# Side-chain swaps in a nanobody against ketosteroid isomerase

The target is ketosteroid isomerase from the Terrabacteria group: MSANNKAILEEANAAIAQGNNEGFLSFCADDMEWTFVGDKTLKGKEAVRQWMAMTYIEPPKFRVANLIAEGDFVTALGDITMKDEDGKAADYSYCDIWRFHGGKIVELRAFVIKTEVKDETSSAA

The starting nanobody, numbered sequentially like the target: QLQLVESGGGLVQAGGSMRLSCAASRNIRNFIVGWHRQAPGKQRELVAKIWGKRINYADSVKGRFTISRDNTKNTVYLQMNSLKVEDTAVYYCAAVDLDIPELYWGQGTQVTVSS

The predicted pose of the binder on its target:
Amino acid sequence: MSANNKAILEEANAAIAQGNNEGFLSFCADDMEWTFVGDKTLKGKEAVRQWMAMTYIEPPKFRVANLIAEGDFVTALGDITMKDEDGKAADYSYCDIWRFHGGKIVELRAFVIKTEVKDETSSAA
Amino acid sequence: QLQLVESGGGLVQAGGSMRLSCAASRNIRNFIVGWHRQAPGKQRELVAKIWGKRINYADSVKGRFTISRDNTKNTVYLQMNSLKVEDTAVYYCAAVDLDIPELYWGQGTQVTVSS
């Protein structure tokens, strides 16, 4: 086995953090799927490319708290700060479940929950 | 469902101006709306996008193109000035709702810049 899936994800995330979307996509299979859990699934690398082009106004500011690898999966837990349409920052907690095949990303299932300051509850179930 | 309809394309001489319109079938105030273009044999590329007060342009069009919107008409515009032959492409309107992550496309409008 030539690659550690956790290390591959770390490289892919570094590309995103630098605004290098094509760098991230180079780790993805052509038929990868990106699911926003509870919403929709983007099917195929081209759909993901266009989604990123439209939605990434600036490189995301994220922190990885944990990377947990087992078998073909890597789960990333952490926080992300994104700006709204007025430029106001909002904080989110995320759990991203990445699936790998042959050293390529074939699936992401993303759980992203806003951690609004007014709520005072950052870890609710 | 969101429907996007582009209009305003056509033939224009190099150095000329043209305004494209993207009419949405419903309120898109909270959407990211963008213009993409695809020249023959080329990959579709983002030209400009607008989200609230935030606007981004591709380097190739900065200073020549202006994106704007009129929320009372659910319409987004692309004002294209100082047009070049290399701006010739099919221009597509795109919109995305971040709350329900779905990307919508219009049918496209042809822009042809003649020398």

Every structure and binding outcome here comes from computation, not experiment.

## Trial 1: lysine in place of Asn30

Lysine in place of Asn30 in CDR1 is worth a look, because it is predicted to improve binding. The asparagine only grazes the target's Glu85, whereas lysine rests against it. A positive side chain may suit this acidic loop, but no salt bridge appears, so the cause is uncertain. The swap is carried forward.

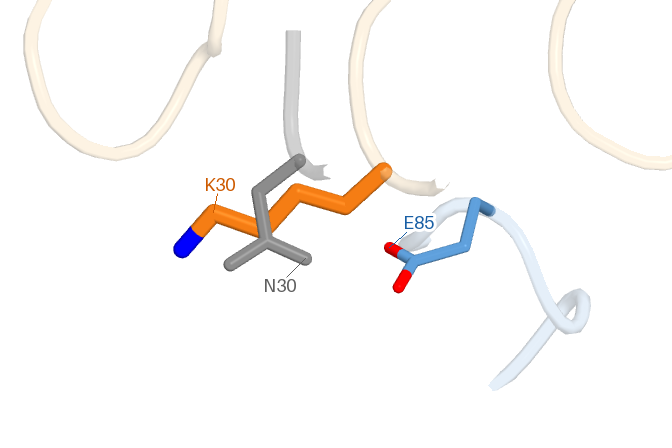
Lysine (orange) in place of Asn30 (gray), with the target's Glu85 in blue. Dashes in these pictures mark polar contacts in a single prediction; the text follows the consensus of the predictions, so the two can differ.

## Trial 2: tyrosine in place of Trp51

Relative to the running best, tyrosine in place of Trp51 in CDR2 makes the predicted interaction stronger. Either ring lies against the target's Ile57, Asp84 and Glu85. Tyrosine trades packing on target Lys83 for hydrogen bonds to the backbone of Lys83 and Glu85, suggesting that a smaller ring tipped with a hydroxyl fits this polar stretch better. Tyr51 is kept.

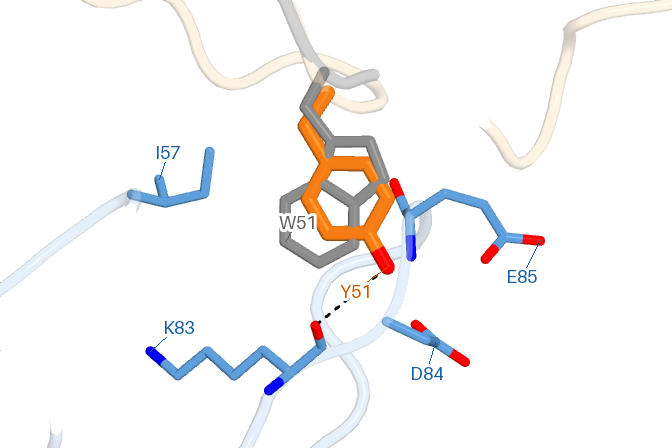
Tyrosine in place of the binder's Trp51, with target Ile57, Lys83, Asp84 and Glu85.

## Trial 3: histidine in place of Pro101

Should histidine in place of Pro101 in CDR3 be adopted, the target is expected to be held far more tightly. Like proline, histidine sits against the target's Phe36, Asp39 and Trp51, but it hydrogen-bonds to Asp39, while proline's backbone bond to target Lys40 disappears. Nearby, the binder's Glu102 gains a salt bridge to Lys40, and its Leu98 reaches target Trp51.

These gains seem to outweigh the losses: binder Ile32 leaves target Ile57, binder Leu103 leaves target Met54, and binder Tyr51 gives up its bond to target Lys83. His101 joins the running best.

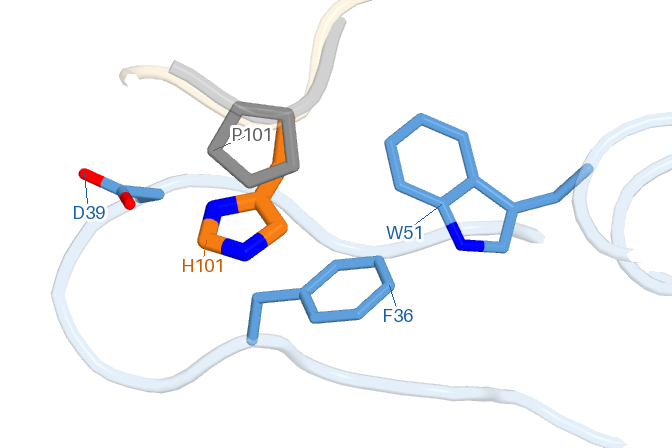
Histidine in place of Pro101, with target Phe36, Asp39 and Trp51.

## Trial 4: serine in place of Ala95

Serine in place of Ala95 in CDR3 doesn't move predicted binding. Either residue only brushes the target's Met54, and the added hydroxyl finds no partner across the interface. Ala95 stays.

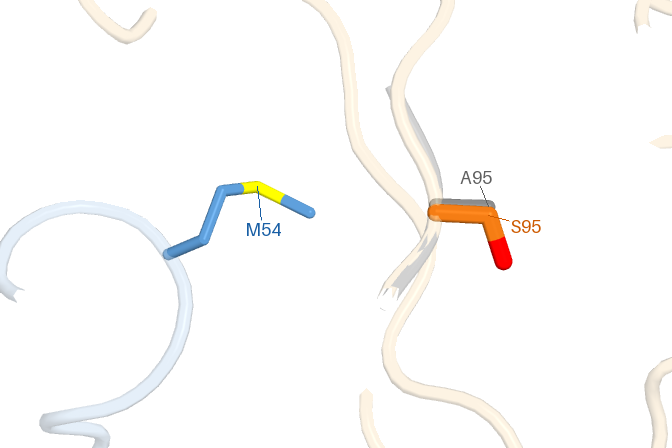
Serine in place of Ala95, with target Met54.

## Trial 5: valine in place of Ile100

Relative to the running best, valine in place of Ile100 makes the modelled interaction neither stronger nor weaker. This CDR3 position hardly reaches the target's Asp39 and Lys40 in either form, so trimming it probably removes little useful surface. Ile100 remains.

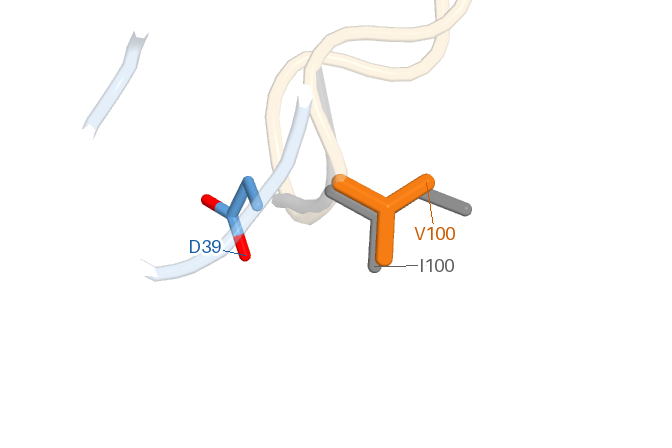
Valine in place of Ile100, with target Asp39.

## Trial 6: tryptophan in place of His101

Should tryptophan in place of His101 be adopted, the target is predicted to be held far more weakly. The larger ring still meets the target's Phe36, Asp39 and Trp51 and extends to Met82 and Val112, but the hydrogen bond to Asp39 is gone. Binder Ile32 and Tyr51 recover their contacts with target Ile57 and Lys83, respectively.

Extra contact apparently cannot replace a compact ring that satisfies the aspartate. His101 is retained.

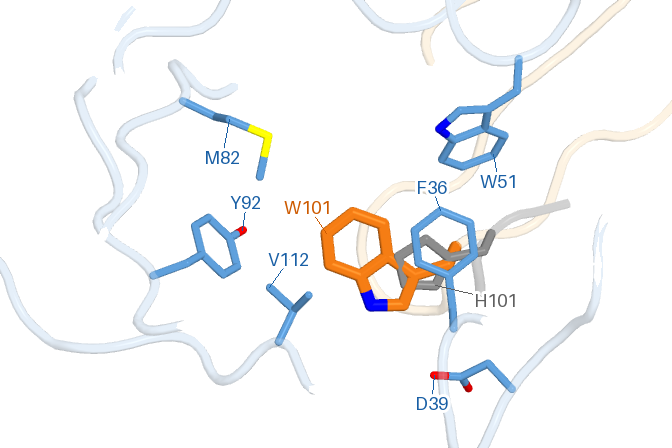
Tryptophan in place of His101, with target Phe36, Asp39, Trp51, Met82, Tyr92 and Val112.

## Trial 7: phenylalanine in place of Ala95

Phenylalanine in place of Ala95 is worth a look, because it adds bulk without moving predicted binding. Even this ring only skims the target's Met54, as alanine and serine do, which suggests that the side chain points away from the interface. The swap is set aside.

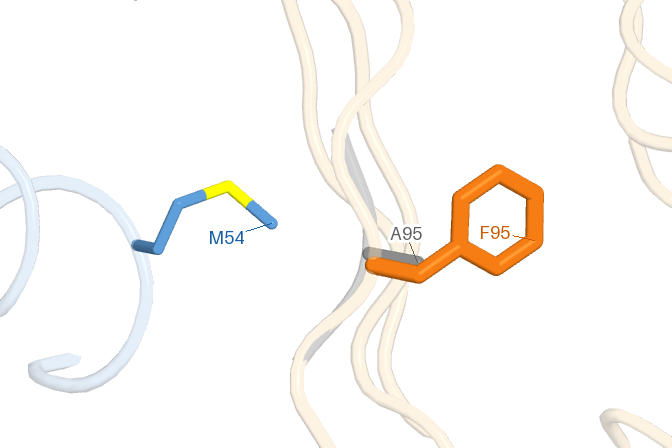
Phenylalanine in place of Ala95, with target Met54.

## Trial 8: glycine in place of Arg29

Relative to the running best, glycine in place of Arg29 in CDR1 leaves the computed interaction about as strong. Arginine forms salt bridges with the target's Glu85 and Asp86, while glycine scarcely reaches Glu85. The contacts do not explain why this loss is tolerated, though salt bridges exposed to water often contribute little. Arg29 stays.

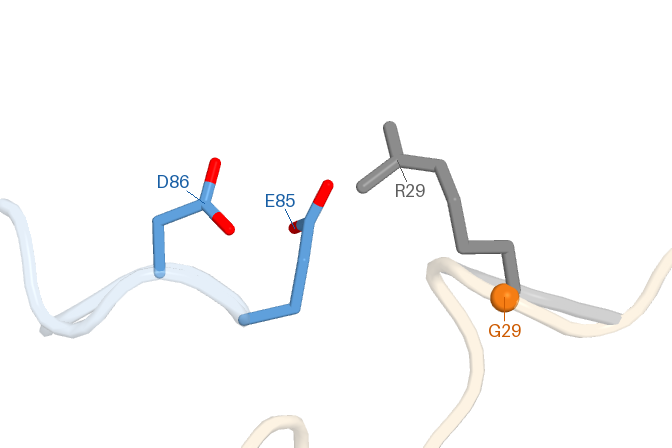
Glycine in place of Arg29, with target Glu85 and Asp86.

## Trial 9: arginine in place of Tyr51

Should arginine in place of Tyr51 be adopted, a weaker hold on the target is expected. Arginine preserves the packing against target Ile57, Asp84 and Glu85, but bonds to the backbone of Lys83 instead of Glu85. The binder's Arg54 gains a salt bridge to target Glu58, yet also comes near the positive Lys83. That repulsion, or exchanging a rigid ring for a flexible chain, may account for the decline. Tyr51 remains.

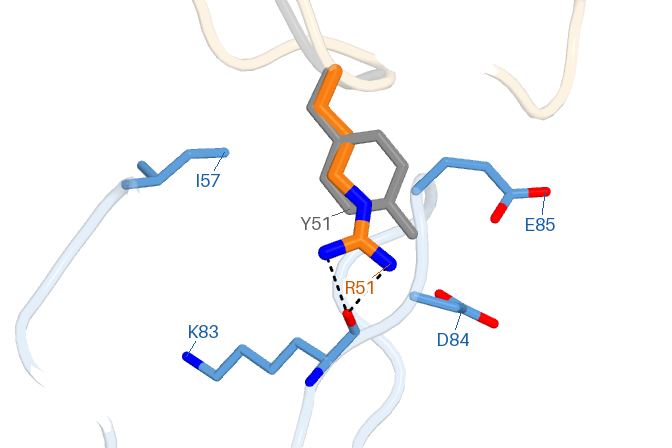
Arginine in place of Tyr51, with target Ile57, Lys83, Asp84 and Glu85.

## Trial 10: arginine in place of Gly52

Arginine in place of Gly52 in CDR2 is worth a look, because it is predicted to impair binding severely. Where glycine hardly meets the target's Glu85, arginine presses against it and forms a salt bridge, and binder Arg54 pairs with target Glu58.

However, binder Tyr51 loses its packing on target Asp84 and its bond to the Glu85 backbone, and Arg54 loses its bond to the Asp84 backbone. Glycine probably permits a loop shape that matters more than the new charge pairs, and it is kept.

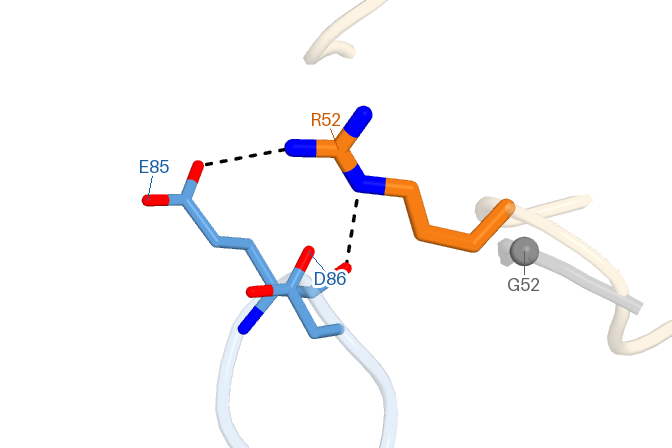
Arginine in place of Gly52, with target Glu85 and Asp86.

## Trial 11: histidine in place of Tyr51

Relative to the running best, histidine in place of Tyr51 makes the predicted interaction weaker. Both residues lie against target Ile57, Asp84 and Glu85 and bond to the Glu85 backbone, so the contacts offer no explanation. The smaller ring may simply fill the site less well. Tyr51 stays.

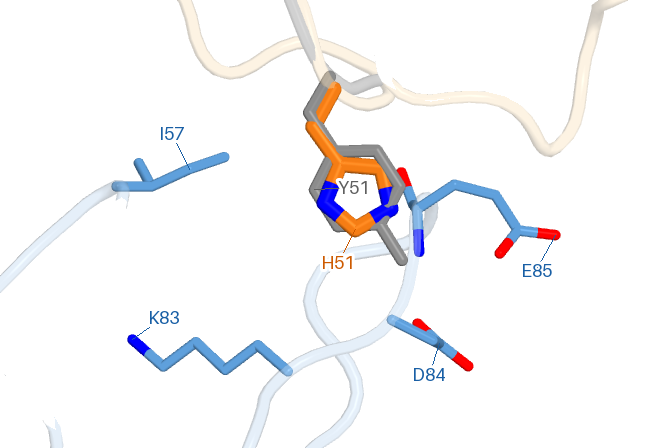
Histidine in place of Tyr51, with target Ile57, Lys83, Asp84 and Glu85.

## Trial 12: leucine in place of Val33

Should leucine in place of Val33 in CDR1 be adopted, the target is expected to be held about equally tightly. Each makes only glancing contact with target Met54. The binder's Lys49 loses its hydrogen bond to the Met54 backbone, at no evident cost. Val33 is retained.

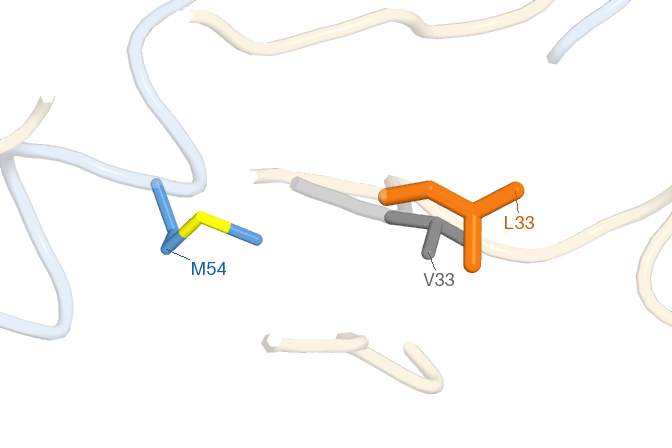
Leucine in place of Val33, with target Met54.

## Trial 13: tyrosine in place of Ile32

Tyrosine in place of Ile32 in CDR1 impairs predicted binding. It keeps isoleucine's contact with target Met54 and Thr55 and adds a hydrogen bond to the Thr55 backbone, while binder Arg54 pairs with target Glu58.

Yet the ring seems to displace its neighbours: binder Tyr51 comes off target Ile57, binder Leu98 comes off Thr55, and binder Lys49 loses its bond to Met54. Ile32 remains.

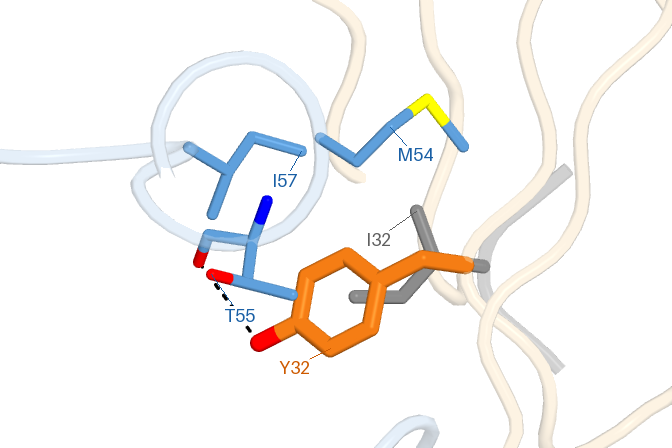
Tyrosine in place of Ile32, with target Met54, Thr55 and Ile57.

## Trial 14: glycine in place of Glu102

Relative to the running best, glycine in place of Glu102 in CDR3 makes the modelled interaction weaker. Glutamate lies along the target's Lys40 and forms a salt bridge with it, whereas glycine merely grazes target Trp51. Binder His101 now touches Lys40 and binder Ile32 touches target Ile57, but this apparently cannot make up for the lost charge pair and packing. Glu102 stays.

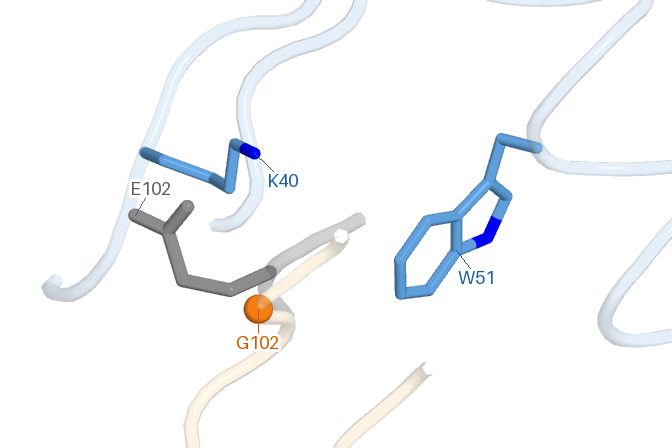
Glycine in place of Glu102, with target Lys40 and Trp51.

## Trial 15: arginine in place of Gly34

Should arginine in place of Gly34 in CDR1 be adopted, a far weaker hold is predicted. Glycine only brushes target Met54, while arginine leans on it and hydrogen-bonds to the backbone of Ala53 and Met54. The binder's Lys49 loses its own bonds to those residues, and binder Leu46 parts from Ala53. Arginine seems to crowd a site that is already well served, so Gly34 is kept.

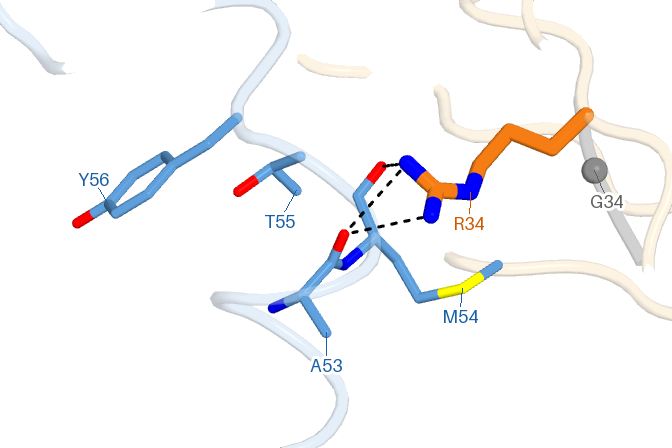
Arginine in place of Gly34, with target Ala53, Met54, Thr55 and Tyr56.

## Trial 16: serine in place of Lys30

Serine in place of Lys30 is worth a look, because it doesn't move predicted binding. Like the original asparagine, serine scarcely touches the target's Glu85, yet it does about as well as lysine. Packing on Glu85 is therefore not enough to explain the gain in the first trial. Lys30 remains.

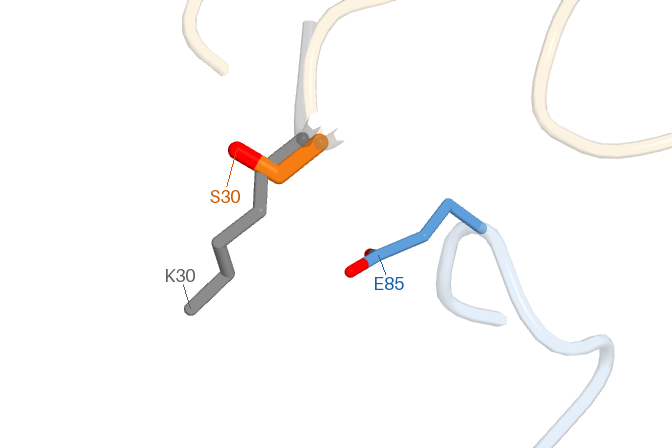
Serine in place of Lys30, with target Glu85.

## The design with Lys30, Tyr51 and His101

The overall best carries lysine in place of Asn30, tyrosine in place of Trp51 and histidine in place of Pro101. It is predicted to bind far better than the start, and its interface is modelled with confidence.

Its sequence is: QLQLVESGGGLVQAGGSMRLSCAASRNIRKFIVGWHRQAPGKQRELVAKIYGKRINYADSVKGRFTISRDNTKNTVYLQMNSLKVEDTAVYYCAAVDLDIHELYWGQGTQVTVSS

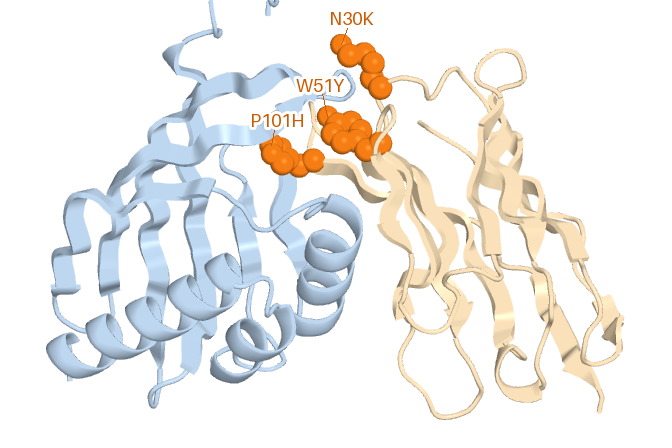
The whole final complex, with the target pale blue, the binder pale orange and the swapped side chains as orange spheres.

## What this target wants from a binder

The predictions favor compact histidine at binder position 101, hydrogen-bonded to target Asp39 beside Phe36 and Trp51, with glutamate at 102 to pair with target Lys40. At binder position 51 they prefer tyrosine over tryptophan, arginine or histidine, lying against target Ile57 and bonding to the Glu85 backbone.

Along the target helix from Gln50 to Thr55, the favored design keeps the binder's hydrophobic Ile32, Leu46, Val96, Leu98 and Leu103, with its Lys49 bonding to the target backbone. Binder positions 29, 33, 95 and 100 tolerate the swaps tried, and lysine or serine serves at 30.

The predictions argue against arginine at the binder's Gly34 or Gly52, tyrosine at 32, tryptophan at 101 and removal of the acid at 102. Each of these swaps creates a new contact somewhere while disrupting an existing one, so weigh what a side chain displaces as carefully as what it adds.